Binding a helix and strand surface on BolA-like protein 3

A site made of helices beside a strand poses a mixed chemical problem: a binder must cover nonpolar side chains without leaving nearby charges and backbone groups short of partners. Here that site belongs to BolA-like protein 3 from an unclassified Panagrolaimus, and the binder is a 79-residue minibinder that meets it with two helices and their connecting loop.

Target sequence: MLSLIHKSLFQIRQCSTKALSEDEKAIAKKLLEKFPNAKHINAEDISGGCGTMYRIQIETPEFSGKLKVQQHKMVTDCLQDDIKKWHGLVIETVNPKP

Starting binder: GKEEEKRKIEEFEEFFKYLEEAMKIFSFNMVMNLYENVGKELKEEIKYYKFLRKLFKKKEREFLKKVREYFKKKEEEEQ

Every structure and every effect on binding described here comes from computation, not experiment. Each trial mutates the baseline, meaning the best binder so far.

Trial 1. The mutation V38->L lengthens a side chain in binder helix 2 that rests against target H72. It yields a binder predicted to grip the target more firmly than the starting design. L38 keeps that contact and also reaches target K68 and V69, although binder E14 leaves target L67. Leucine probably covers more of this helical surface, and the variant becomes the baseline.

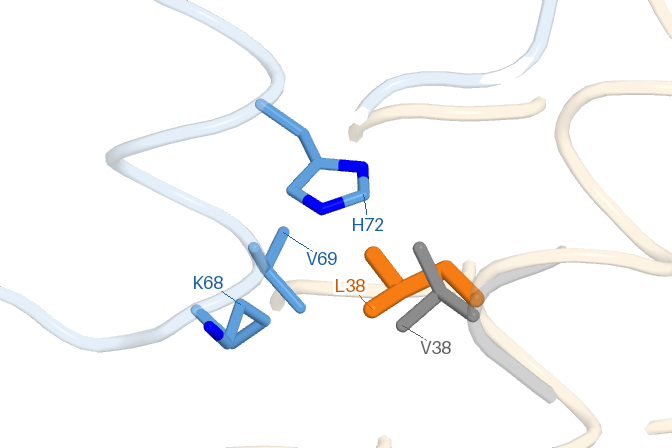
V38->L beside target K68, V69 and H72, with the old side chain gray, the new one orange and target residues blue. Here and below, any dashes link polar atoms that lie close in one sampled model; the text goes by what most predictions agree on, which may be fewer bonds.

Trial 2. F26->M changes a loop residue lying against target Q80, I83 and K84, while L38->E changes the leucine on target K68, V69 and H72. The predicted consequence is greatly weakened binding. The variant cannot be placed reliably on the target. Losing the ring or putting a charge at a packing position could each be responsible.

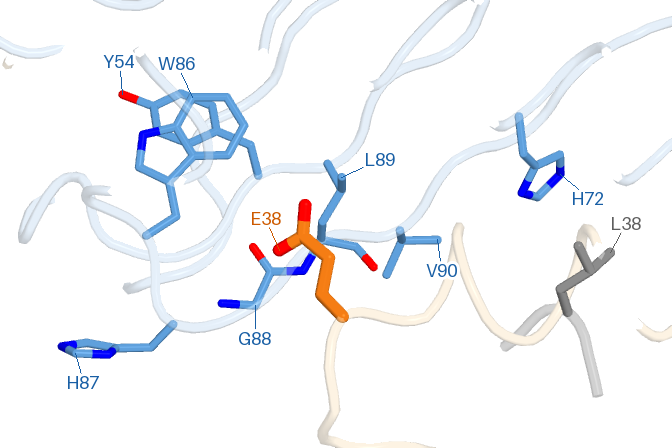
L38->E, overlaid on the baseline pose, with target Y54, H72, W86, H87, G88, L89 and V90.

Trial 3. E11->Y and Y18->N both alter helix 1, where E11 touches target L67 and Y18 lies against target V69 and K73 and hydrogen-bonds to T76. If both are made, the binder is expected to bind far worse. No trustworthy bound arrangement emerges. Asparagine may be too short to replace the tyrosine, but its effect cannot be separated from that of Y11.

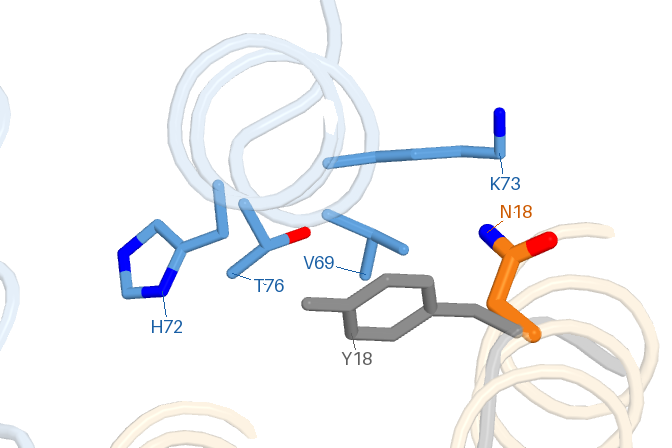
Y18->N, overlaid on the baseline pose, with target V69, H72, K73 and T76.

Trial 4. The L38->Y variant replaces the leucine contacting target K68, V69 and H72. It is predicted to be much the weaker binder. Yet Y38 keeps those partners and hydrogen-bonds to the backbone of target V69, and binder Y18 gains packing against target T76. The contacts do not explain the loss, though the ring may be too bulky to sit comfortably.

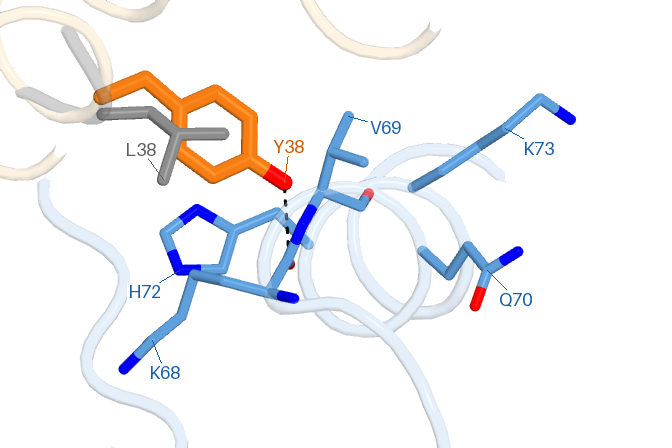
L38->Y with target K68, V69, Q70, H72 and K73.

Trial 5. E14->L alters a helix 1 residue that only grazes target V69, and M30->V shortens a helix 2 residue lying across target I83, W86, H87, G88 and L89. The pair yields a binder modelled to grip more firmly than the baseline. L14 settles against target V69 and Q70, and V30 keeps all the methionine's partners except W86. Binder S27 now hydrogen-bonds to the backbone of target W86 and binder F26 reaches target T76, while binder N33 loses target G88. Added nonpolar contact or a better seated loop may explain the gain. Both mutations are carried forward.

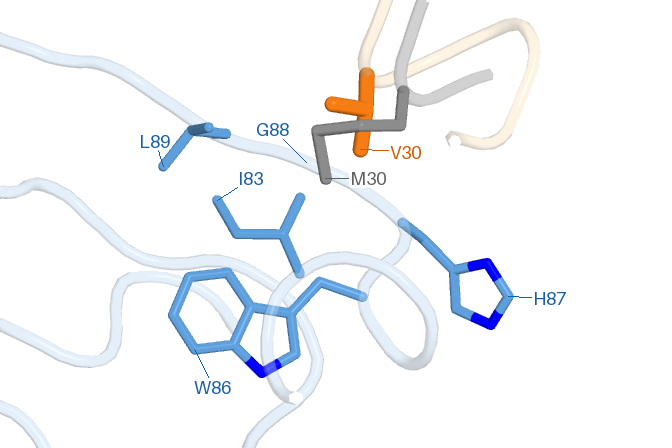
M30->V with target I83, W86, H87, G88 and L89.

Trial 6. N29->A and N37->D change helix 2, where N29 brushes target H87 and N37 hydrogen-bonds to the backbone of target I91. The computed consequence is sharply weakened binding, with no dependable structure for the complex. Aspartate lacks asparagine's side-chain hydrogen-bond donor, which could break the link to the strand, though the alanine may also contribute.

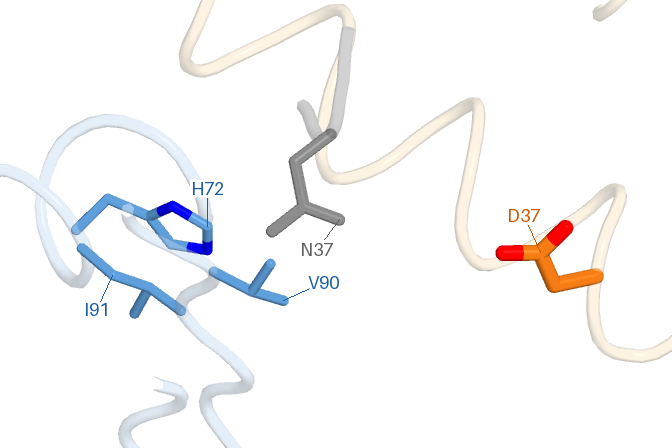
N37->D, overlaid on the baseline pose, with target H72, V90 and I91.

Trial 7. S27->Y in the loop and N37->M in helix 2 replace residues that hydrogen-bond to the target backbone, at W86 and I91 respectively. With both made, the binder is predicted to bind far worse. Its position on the target is uncertain. Plausibly, neither larger side chain can stand in for a short polar group close to the backbone.

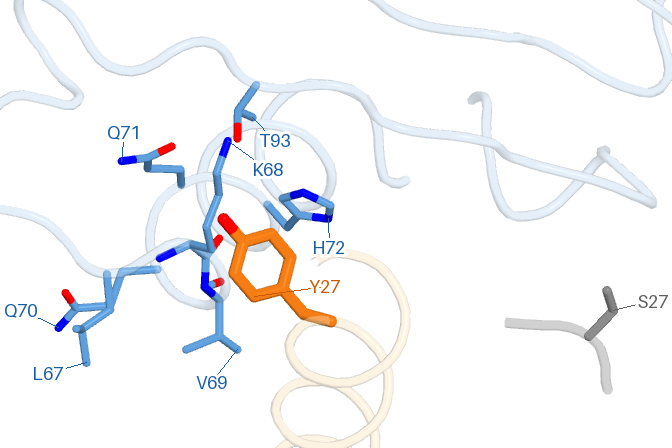
S27->Y, overlaid on the baseline pose, with target L67, K68, V69, Q70, Q71, H72 and T93.

Trial 8. This variant combines I25->K, at a helix 1 position touching target Q80 and K84, with L34->E, at a helix 2 position scarcely reaching target T76, L89 and I91. It is predicted to be the stronger binder. K25 forms a salt bridge with target D77, and E34 hydrogen-bonds to target H72 while lying against H72 and L89. Binder Y18 gains target H72 but loses its hydrogen bond to T76, and binder L14 leaves target V69 and Q70. The new polar pairings seem to outweigh these losses, and both mutations enter the baseline.

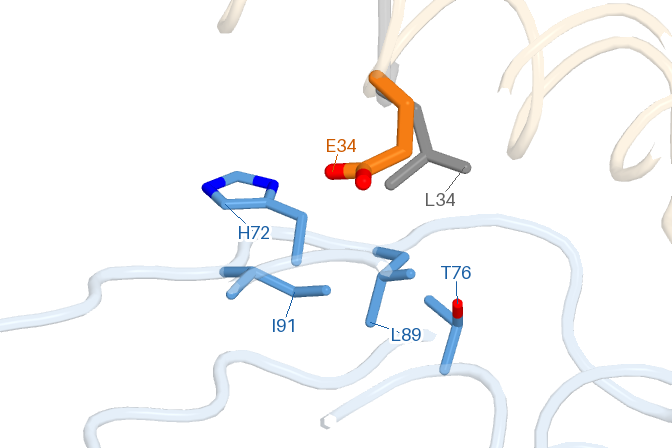
L34->E with target H72, T76, L89 and I91.

Trial 9. E34->I removes the glutamate that hydrogen-bonds to target H72 and touches L89. It yields a binder expected to grip less firmly. I34 retains only target L89, and new contacts from binder E11 to target K68 and V69, and from binder F15 to V69, do not compensate. This single mutation suggests that a polar partner for the histidine matters.

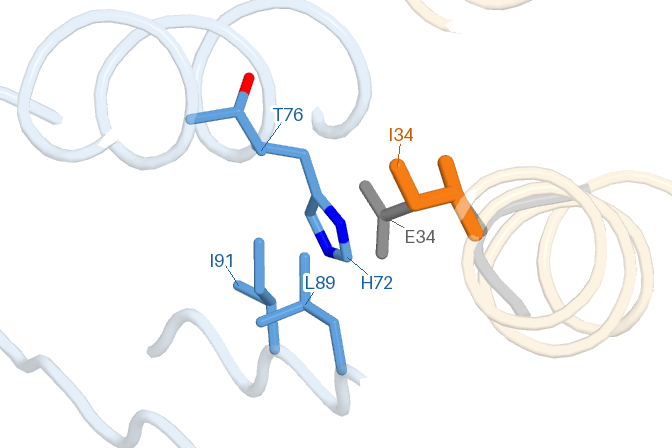
E34->I with target H72, T76, L89 and I91.

Trial 10. F26->R replaces the ring covering target T76, Q80, I83 and K84, and N37->F replaces the amide bonded to the backbone of target I91. The modelled consequence is much weaker binding. R26 hydrogen-bonds to target T76 and keeps I83 but gives up Q80 and K84. F37 trades the backbone bond for contact with target H72, and binder E34 loses target L89. Either mutation could be costly, since each abandons established contacts.

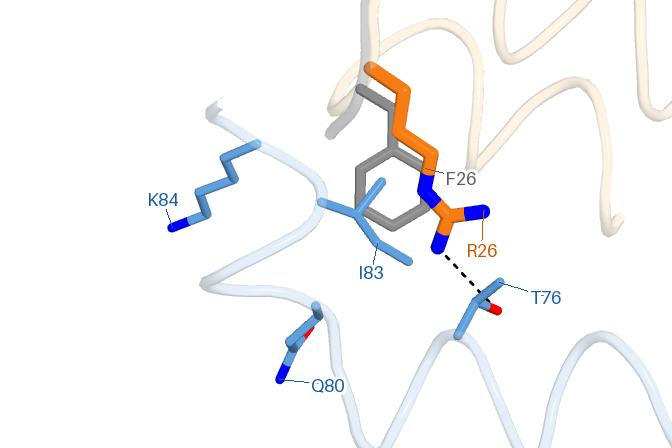
F26->R with target T76, Q80, I83 and K84.

Trial 11. K25->R changes the lysine paired with target D77, and F26->M changes the neighboring ring on target T76, Q80, I83 and K84. If both are made, the binder is predicted to bind far worse. R25 preserves the salt bridge, but M26 holds only target T76 and I83. Binder S27 loses its backbone bond, and binder V30 loses target I83 and H87. The ring may help seat this whole region, although an effect of arginine is not excluded.

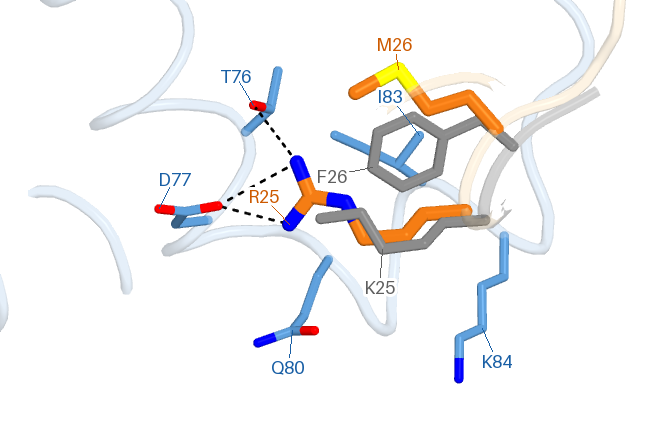
F26->M and K25->R with target T76, D77, Q80, I83 and K84.

Trial 12. The F26->Y variant adds a hydroxyl to the ring on target T76, Q80, I83 and K84. As modelled, it is neither stronger nor weaker than the baseline. Y26 keeps all but T76, the salt bridge from binder K25 disappears, and binder E41 meets target K68. An aromatic ring appears to preserve the important packing. The baseline keeps F26.

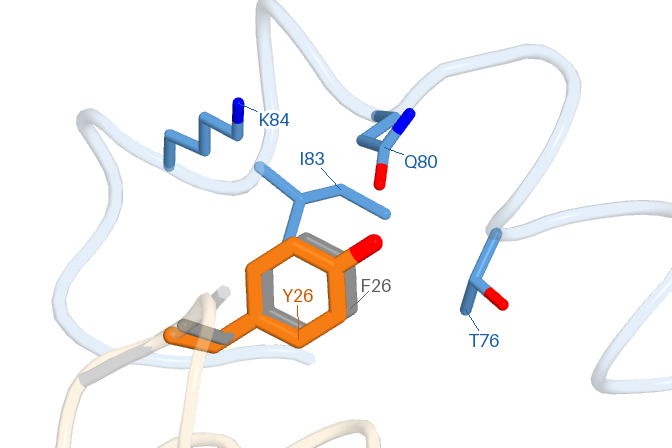
F26->Y with target T76, Q80, I83 and K84.

Trial 13. Y18->M replaces the ring against target V69, H72 and K73, while N33->S shortens a helix 2 residue hydrogen-bonded to the backbone of target L89. Together they yield a far looser predicted grip. S33 keeps the bond, but M18 misses target H72. Binder L14 and F15 gain contacts around target V69, whereas binder E34 loses target L89 and binder N37 loses its bond to target I91. The binder may be tilting away from the strand, through either mutation.

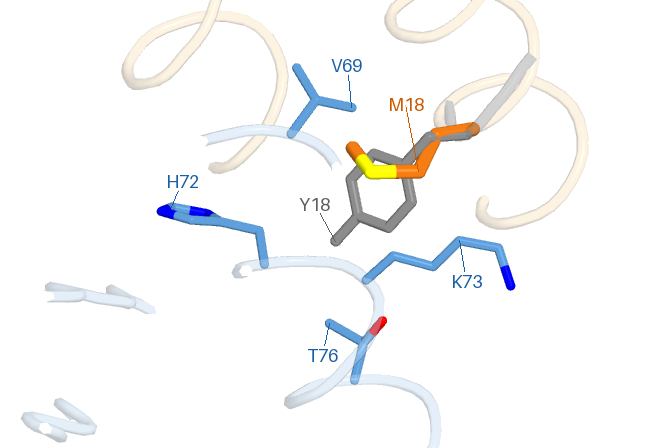
Y18->M with target V69, H72, K73 and T76.

Trial 14. L38->F puts a ring where leucine meets target K68, V69 and H72. The expected consequence is severely weakened binding. F38 touches the same residues, but binder E34 loses its packing against target H72 and L89, and binder N37 its bond to target I91. Together with the tyrosine result, this suggests that an aromatic side chain is too large here.

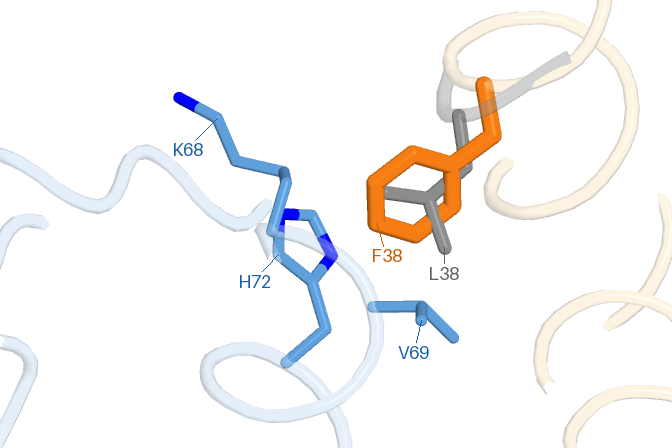
L38->F with target K68, V69 and H72.

Trial 15. F15->M changes a helix 1 residue that just skims target V69. With this mutation, the binder is predicted to bind about equally well. M15 is similarly peripheral, and binder Y18 regains its hydrogen bond to target T76. The position probably contributes little directly, and the baseline is unchanged.

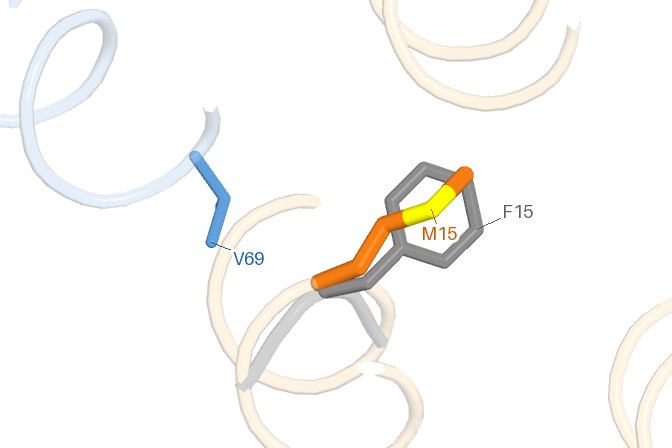
F15->M with target V69.

Trial 16. This variant pairs F15->W, enlarging the ring that skims target V69, with E34->V, replacing the glutamate on target H72 and L89. It is computed to be by far the weaker binder. W15 now packs against target V69, but V34 loses H72 and hardly reaches L89. Binder Y18 and E41 gain contacts with target T76 and K68 respectively. Losing the glutamate probably hurts, as in trial 9, and tryptophan's bulk may add to the cost.

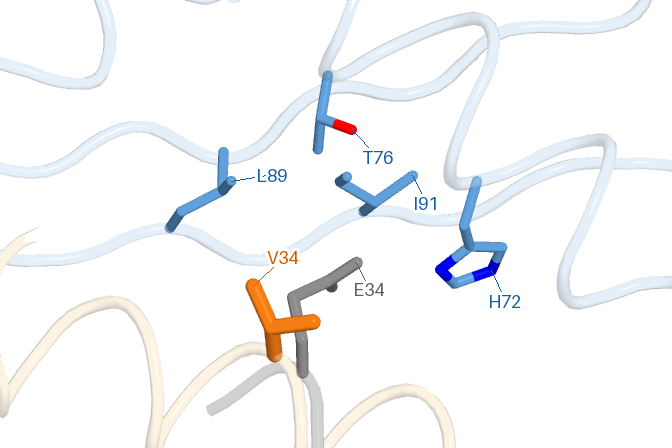
E34->V with target H72, T76, L89 and I91.

The best design is the baseline set in trial 8, carrying E14->L, I25->K, M30->V, L34->E and V38->L. Its interface is modelled with confidence, and it is predicted to bind far better than the start.

Final binder: GKEEEKRKIEEFELFFKYLEEAMKKFSFNVVMNEYENLGKELKEEIKYYKFLRKLFKKKEREFLKKVREYFKKKEEEEQ

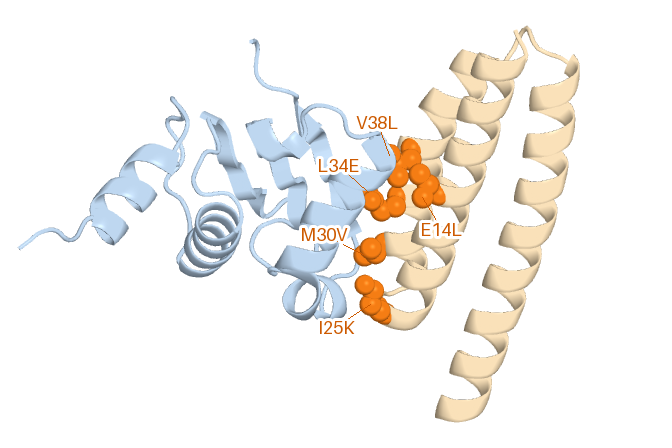
The whole final complex, with the target pale blue, the binder pale orange and side chains that differ from the start as orange spheres.

Against the target's helices, the predictions favor well-sized packing groups: leucine at binder position 38 on target K68, V69 and H72, and phenylalanine or tyrosine at binder position 26 on target Q80, I83 and K84. They also favor glutamate at binder position 34 as a hydrogen-bonding partner for target H72.

Other preferences rest on paired mutations and are less certain. Binder Y18 spans target V69, H72 and K73, and the compact binder V30 covers target I83 and the start of the strand. Short polar side chains at binder S27, N33 and N37 hold the target backbone at W86, L89 and I91. Binder K25 pairs with target D77, though that bridge appears dispensable, and binder positions 14 and 15 end up peripheral.

The predictions disfavor aromatic rings at binder position 38, branched nonpolar residues at 34, and combinations that remove the ring at 18 or 26 or the amide at 37.